Researcher: The target is a DUF6888 domain-containing protein from Cyanophyceae: MTVMPTESQMLKCIALCQVLSNCYRPIQLFRYDQERREIFLIAGEQGTIELTIFETGQWRYDVAET

The starting design is an 83-residue minibinder: HKKMSIENLKKAFITALKDMVENGNESLLELVKELAKEKKEDKEEEELADIFTAIIEQANEDYGVDIEDPEEFAKEFVEEIYA

Folding the sequences together gives this model.
Amino acid sequence: MTVMPTESQMLKCIALCQVLSNCYRPIQLFRYDQERREIFLIAGEQGTIELTIFETGQWRYDVAET
Amino acid sequence: HKKMSIENLKKAFITALKDMVENGNESLLELVKELAKEKKEDKEEEELADIFTAIIEQANEDYGVDIEDPEEFAKEFVEEIYA
């Protein structure tokens, strides 16, 4: 059975991508993980900005080590 | 290599303040703090704090985010950037 992002996830994703792009951080990766029901984003020239958007539309920002 | 303007940072910060107040979510404010680190190269800590103070004062007036002490909030926010 195919699982889709929730409306909250989709809206939050759009809002975050707007913030990132308005601040000249390229979106390097944009992926929905059906098993975890999470949206994952990698952003920034060096790909160090990682965002995870949970099923509820809550989200977490992480900085990857380089 | 393009750099974010102060106006871009202002828009992001206002969005983050509204999200914090309306939804109780501080994660966007933490992201904006990371983005603002770019300004360390050409702004002193006190100068950046003054900029954020003005942004918060405008956000209180325009969007009712009701931050009681804009100067203190901005100082604390910026201190973490320069820490």

Where does it sit?

Modeller: Its first two helices cover a helical stretch of the target, including Lys12, Leu16, Val19, Asn22 and Cys23, along with loop residue Arg25 and strand residues Trp59 and Tyr61. All structures and binding outcomes here are predictions, with no experiments behind them.

Researcher: The first round makes two binder substitutions, N8L and S27V. Asn8 in helix 1 rests against target Asn22, and Ser27 in helix 2 against target Trp59. Gain or loss?

Modeller: A large predicted loss, so the start remains the baseline, our best design so far. No reliable bound arrangement emerges. One or both positions may need a polar side chain.

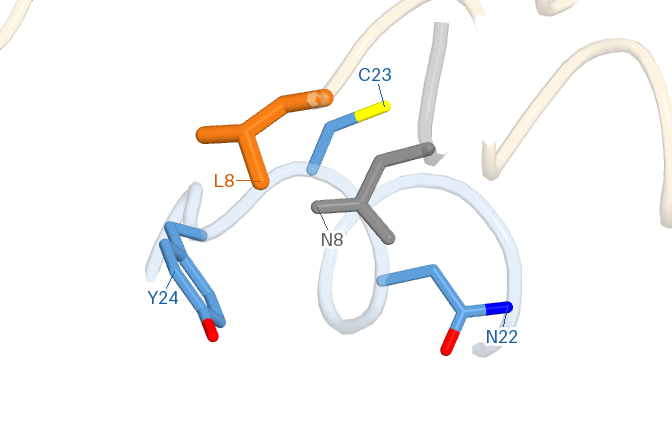
N8L is shown near target Asn22, Cys23 and Tyr24, with the old side chain gray, the new orange and the target's residues blue. Each close-up shows one of several predicted models, with close polar atoms joined by dashes; the description keeps to bonds found in a majority of the models.

Researcher: Loop residue Lys3 grazes target Tyr24, while Leu28 in helix 2 nestles against target Leu16, Val19 and Trp59. Does K3G with L28K lose or gain affinity?

Modeller: It is predicted to lose heavily, with no convincing complex. Burying a charge in that hydrophobic patch is the likelier cause, though K3G could contribute.

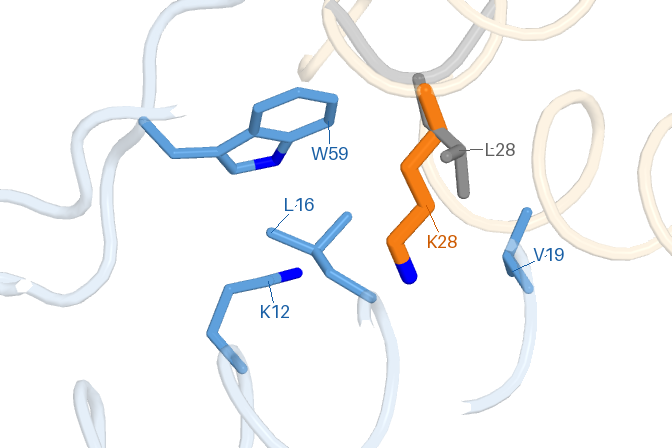
L28K is overlaid on the earlier pose beside target Leu16, Val19 and Trp59.

Researcher: Asp19 in helix 1 forms a salt bridge with target Lys12, and Glu30 in helix 2 has no regular partner. What's the verdict on D19S with E30K?

Modeller: Unfavorable: much weaker predicted binding, and no dependable placement. Removing the bridge while adding positive charge probably suits this lysine- and arginine-bearing site poorly.

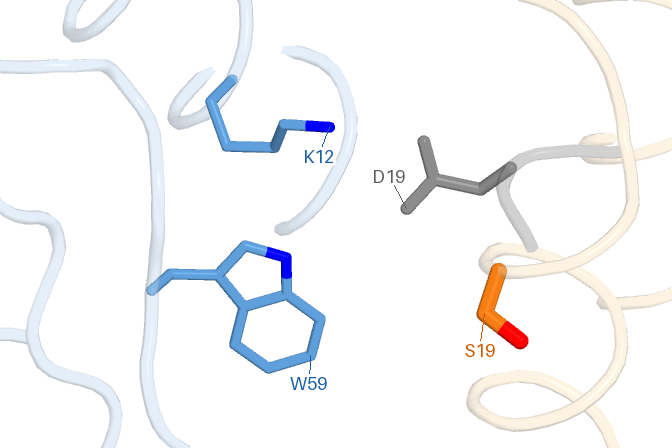
D19S is overlaid on the earlier pose beside target Lys12 and Trp59.

Researcher: Thr15 in helix 1 leans on target Val19. Is T15V a gain or a loss?

Modeller: A predicted gain, and it becomes the baseline. Valine contacts target Ala15, Gln18 and Val19. Exchanging a hydroxyl for a methyl preserves the branched shape and likely suits this largely nonpolar spot better.

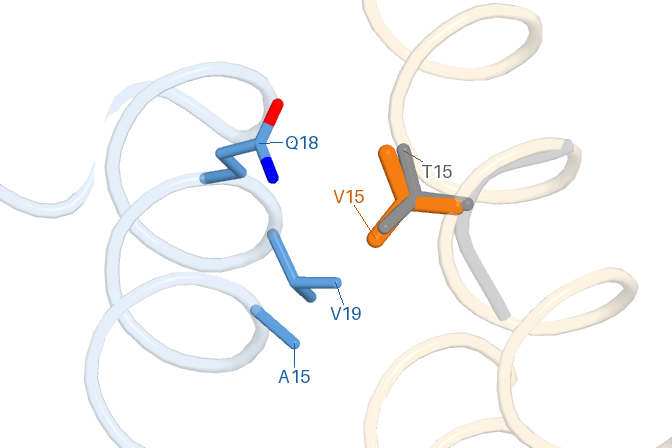
T15V appears with target Ala15, Gln18 and Val19, the old binder overlaid on the new pose.

Researcher: Does V15M, replacing the valine against those target residues, lose or gain affinity?

Modeller: It loses predicted affinity, so valine stays. Methionine keeps only target Gln18, and binder Leu28 loses target Ala15. The longer chain seems to fit poorly between the helices.

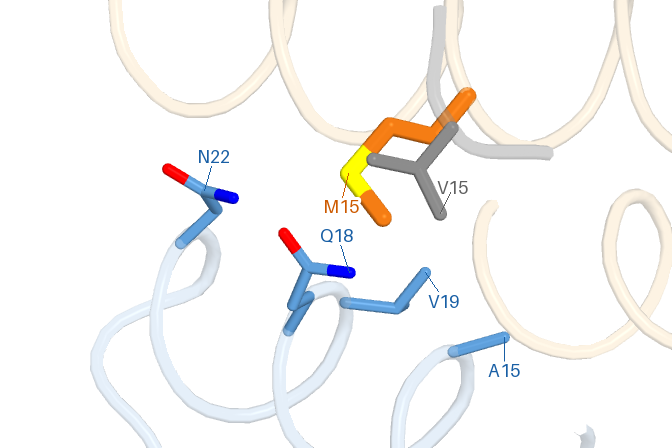
V15M appears with target Ala15, Gln18, Val19 and Asn22.

Researcher: Loop residue Ser5 has no lasting target contact, and Leu28 now meets target Ala15, Leu16 and Val19. What's the verdict on S5V with L28M?

Modeller: Favorable: stronger predicted binding, and both carry forward. Val5 reaches target Tyr24, while Met28 keeps leucine's partners. Binder Asn8, Asn23 and Leu35 gain hydrogen bonds to target Asn22, Lys12 and Arg25 respectively, though binder Ala12 and Ser27 give up contacts. Added packing or methionine's flexibility may help the interface settle.

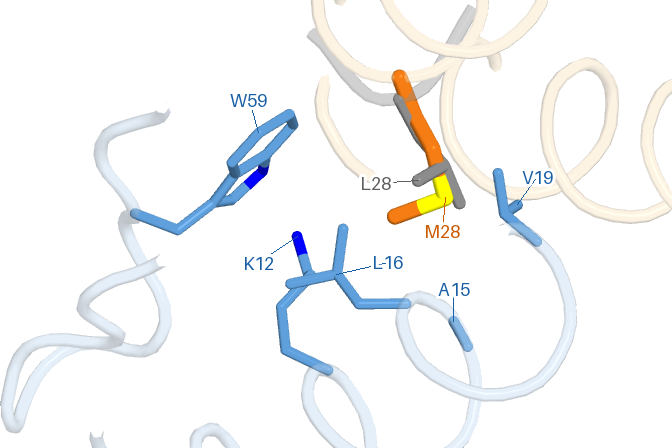
L28M appears with target Ala15, Leu16, Val19 and Trp59.

Researcher: Ser27 touches target Trp59, and loop residue Glu38 pairs with target Arg25. Is S27Q with E38D a gain or a loss?

Modeller: A computed gain, and both join the baseline. Gln27 lies against target Trp59 and hydrogen-bonds to it, including its backbone, while Asp38 holds no steady contact here. Glutamine's reach may help, but its effect isn't isolated.

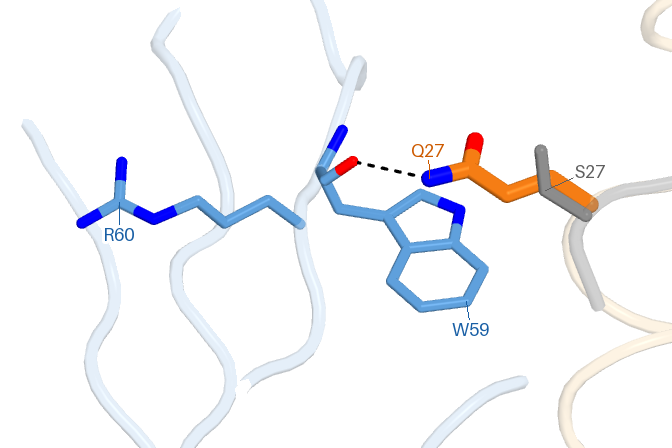
S27Q appears with target Trp59 and Arg60.

Researcher: Lys11 in helix 1 rests on target Asn22, and Asp62 in helix 3 is off the interface. Does K11N with D62E lose or gain affinity?

Modeller: Neither, by prediction, so the baseline stands. Asn11 hydrogen-bonds to target Asn22, perhaps just compensating for lysine's lost packing.

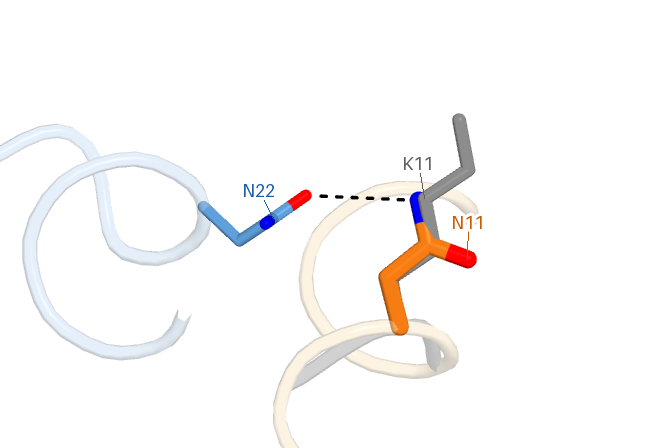
K11N appears with target Asn22.

Researcher: Asn23 in helix 1 hydrogen-bonds to target Lys12. Leu35 in helix 2 contacts target Cys23 and Arg25, with a backbone hydrogen bond to the latter. What's the verdict on N23E with L35K?

Modeller: Unfavorable: far weaker predicted binding, with no trustworthy pose. Lysine beside target Arg25 plausibly brings repulsion, although N23E may share the blame.

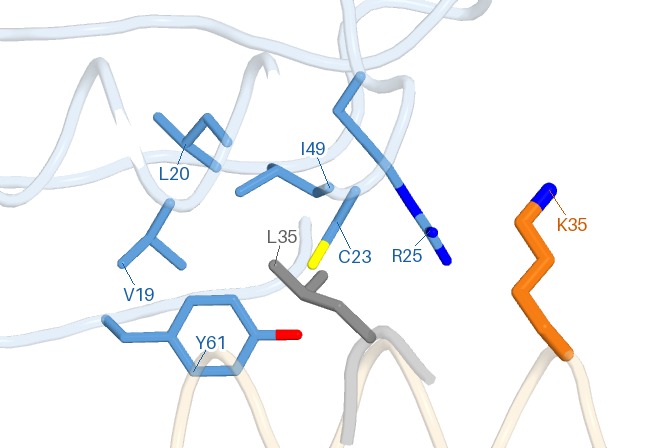
L35K is overlaid on the earlier pose beside target Leu20, Cys23 and Arg25.

Researcher: Gln27 hydrogen-bonds to target Trp59, while loop residue Asp42 has no stable partner. Is Q27E with D42G a gain or a loss?

Modeller: A predicted wash, and neither is kept. Glu27 still lies against target Trp59 without the hydrogen bonds, suggesting that packing by a side chain this long matters more than those bonds.

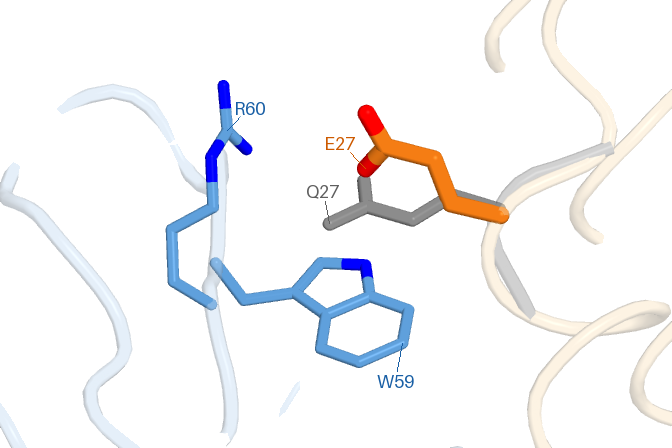
Q27E appears with target Trp59 and Arg60.

Researcher: Lys11 still rests on target Asn22, and loop residue Glu44 is off the interface. Does K11N with E44S lose or gain affinity?

Modeller: It gains predicted affinity and becomes the baseline. Asn11 both hydrogen-bonds to and packs against target Asn22, Ser44 makes no steady contact, and binder Val5 loses target Tyr24. Since K11N was neutral alongside D62E, the accompanying substitution may matter in ways the contacts don't explain.

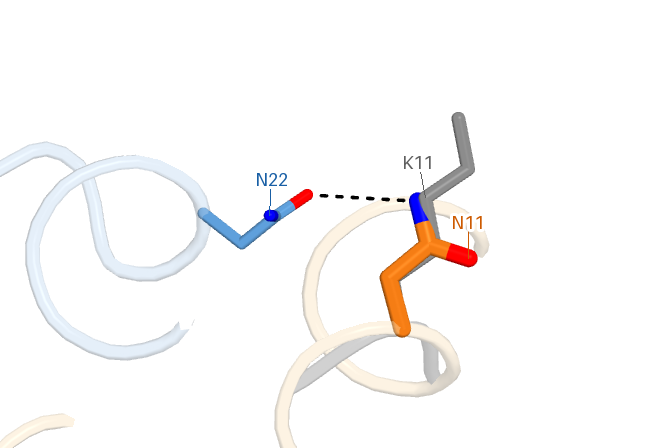
K11N appears beside target Asn22.

Researcher: Neither Glu30 nor helix 4's Phe73 consistently touches the target. What's the verdict on E30H with F73K?

Modeller: Unfavorable: much weaker modelled binding. Neither replacement engages the target, yet binder Asn8 loses its hydrogen bond to target Asn22. Replacing phenylalanine with a charge might disturb the binder's own core.

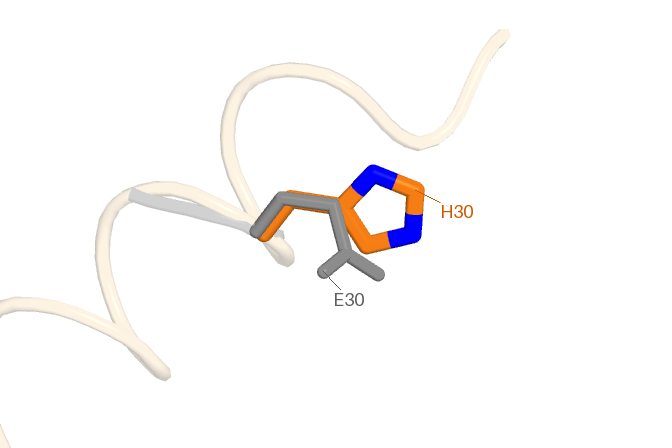
E30H appears with no target residue near enough to draw.

Researcher: Val15 meets target Ala15, Gln18 and Val19, and Leu35 meets target Cys23 and Arg25. Is V15S with L35W a gain or a loss?

Modeller: A large predicted loss. Trp35 adds target Val19, Leu20 and Ile49, but Ser15 only brushes target Val19. Binder Met4 loses target Cys23, and binder Asn8 and Asn11 lose their hydrogen bonds to target Asn22. Serine may leave a gap, or tryptophan may wedge the partners apart.

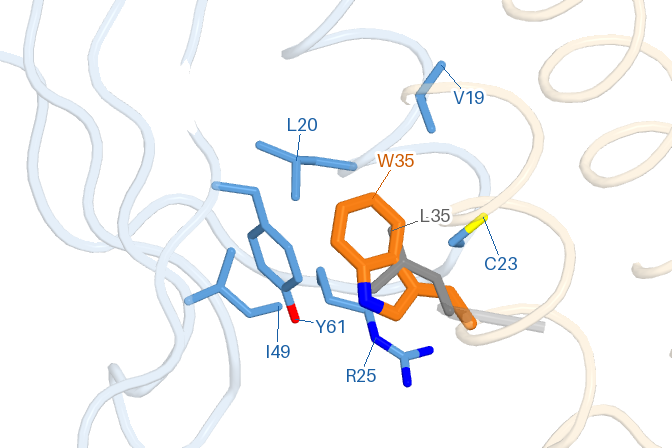
L35W appears with target Val19, Leu20, Cys23, Arg25 and Ile49.

Researcher: Gln27 lies against target Trp59 and hydrogen-bonds to it, while Ile56 in helix 3 has no regular target partner. Does Q27S with I56V lose or gain affinity?

Modeller: It loses predicted affinity, so the baseline holds. Ser27 still touches target Trp59, but without the hydrogen bonds. Since glutamate gave those up at little apparent cost, serine's shortness may be the problem, or I56V may loosen the binder's fold.

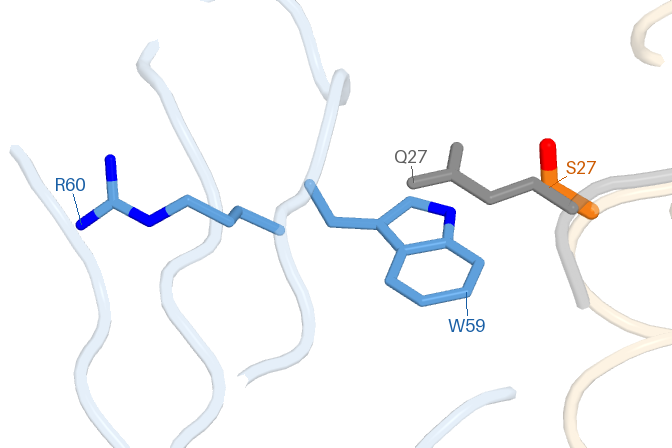
Q27S appears with target Trp59 and Arg60.

Researcher: Leu9 in helix 1 skims target Asn22, and Val15 occupies its patch around target Val19. What's the verdict on L9D with V15F?

Modeller: Unfavorable: predicted affinity falls sharply. Phe15 keeps valine's partners and Asp9 grazes target Asn22 and Cys23, but binder Met4's packing and the hydrogen bonds to target Asn22 disappear. Binder Lys39 hydrogen-bonds to target Cys23's backbone while approaching the like-charged target Arg25. Either phenylalanine's bulk or aspartate's charge could displace helix 1.

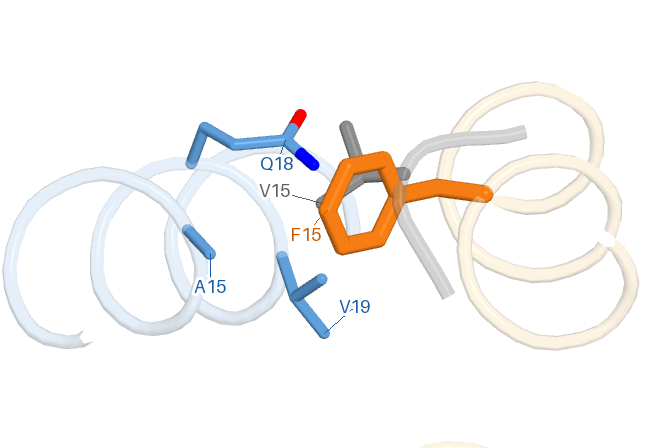
V15F appears with target Ala15, Gln18 and Val19.

Researcher: Asp50 in helix 3 makes no lasting target contact. Is D50E a gain or a loss?

Modeller: Neither, by prediction, and it isn't kept. Glu50 also stays off the interface, though binder Met4 loses target Cys23. Lengthening an acidic side chain away from the site probably changes little.

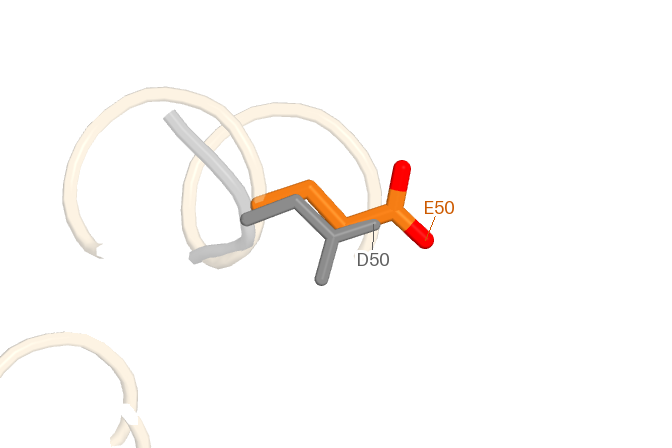
D50E appears with no target residue close enough to show.

Researcher: Leu9 skims target Asn22, and Ala12, also in helix 1, lightly touches target Val19, Asn22 and Cys23. Does L9I with A12G lose or gain affinity?

Modeller: It loses computed affinity. Ile9 still skims target Asn22, and Gly12 brushes only target Val19 and Asn22. Binder Val5 regains target Tyr24, but binder Met4's packing and the hydrogen bonds to target Asn22 go. Both replacements favor helices less than the originals, so helix 1 may be less steady.

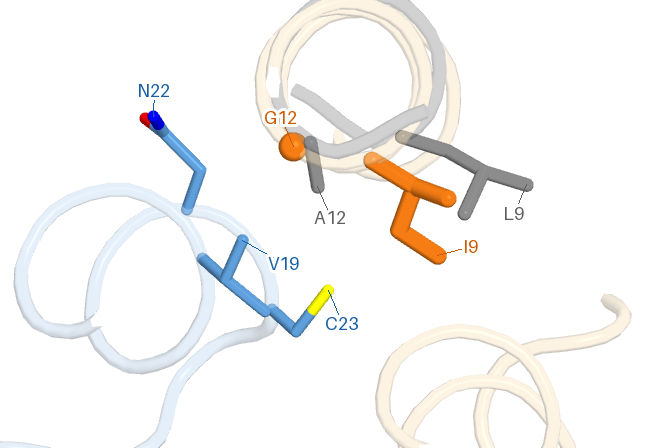
A12G and L9I appear with target Val19, Asn22 and Cys23.

Researcher: Gln27 holds target Trp59, and Met28 sits against target Ala15, Leu16, Val19 and Trp59. What's the verdict on Q27F with M28N?

Modeller: Unfavorable: far weaker predicted binding, with no credible complex. Asparagine probably suits the hydrophobic patch poorly, and phenylalanine may crowd target Trp59.

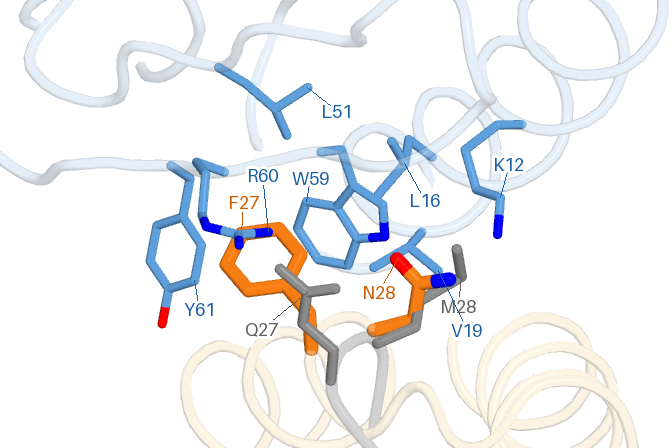
M28N and Q27F are overlaid on the earlier pose beside target Leu16, Val19, Trp59 and Tyr61.

Researcher: With Gln27 and Met28 still making those contacts, is Q27N with M28G a gain or a loss?

Modeller: A large predicted loss. Asn27 lies along target Trp59, Arg60 and Tyr61, hydrogen-bonding to the last one's backbone, but Gly28 merely grazes target Trp59. Binder Ala12, Asp19 and Glu30 pick up contacts, while binder Asn8 loses target Tyr24 and its hydrogen bond to target Asn22. The additions apparently cannot make up for an emptied hydrophobic patch.

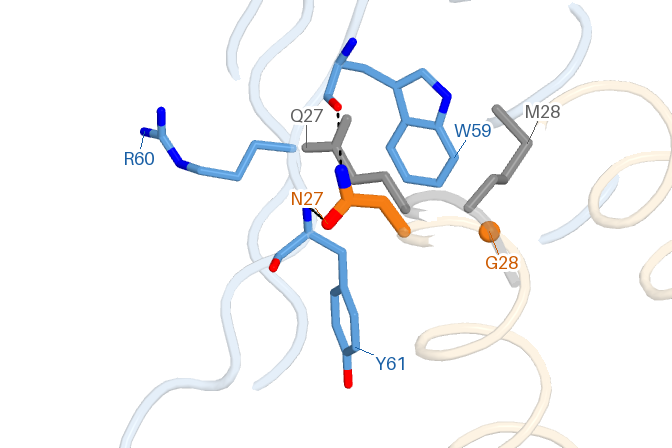
Q27N and M28G appear with target Trp59, Arg60 and Tyr61, the old binder overlaid on the new pose.

Researcher: Which design is best overall?

Modeller: The one carrying S5V, K11N, T15V, S27Q, L28M, E38D and E44S: HKKMVIENLKNAFIVALKDMVENGNEQMLELVKELAKDKKEDKSEEELADIFTAIIEQANEDYGVDIEDPEEFAKEFVEEIYA

It is predicted to bind far better than the start, through a confidently modelled interface in which binder Asp38 does form a salt bridge with target Arg25.

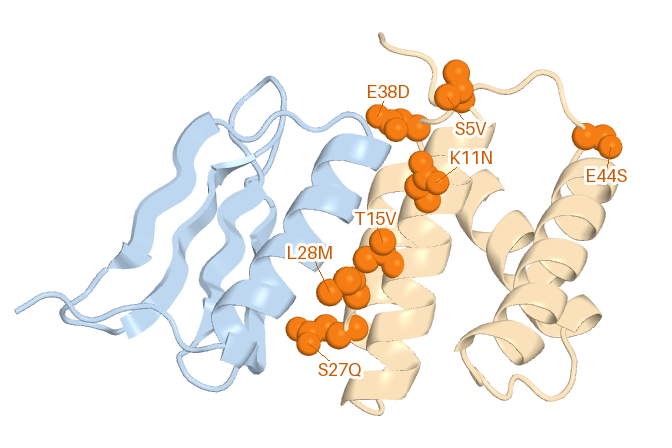
The final complex shows the target in pale blue and the binder in pale orange, with side chains changed from the start as orange spheres.

Researcher: What does this target want from a binder?

Modeller: The predictions favor a well-fitted nonpolar center: compact valine at binder position 15 against target Val19, methionine at 28 between target Leu16 and Trp59, leucine at 31 against target Trp59 and Tyr61, and leucine at 35 against target Cys23 and Arg25.

Around it they favor polar partners: asparagines at binder positions 8 and 11 for target Asn22, asparagine at 23 for target Lys12, and glutamine or glutamate at 27 along target Trp59. Acidic residues at 19 and 38 complement target Lys12 and Arg25.

They disfavor charge, polarity or glycine at binder position 28, larger side chains or serine at 15, lysine or tryptophan at 35, and substitutions likely to unsettle the binder's helices or core. Most of those come paired with another substitution, so individual blame remains an inference.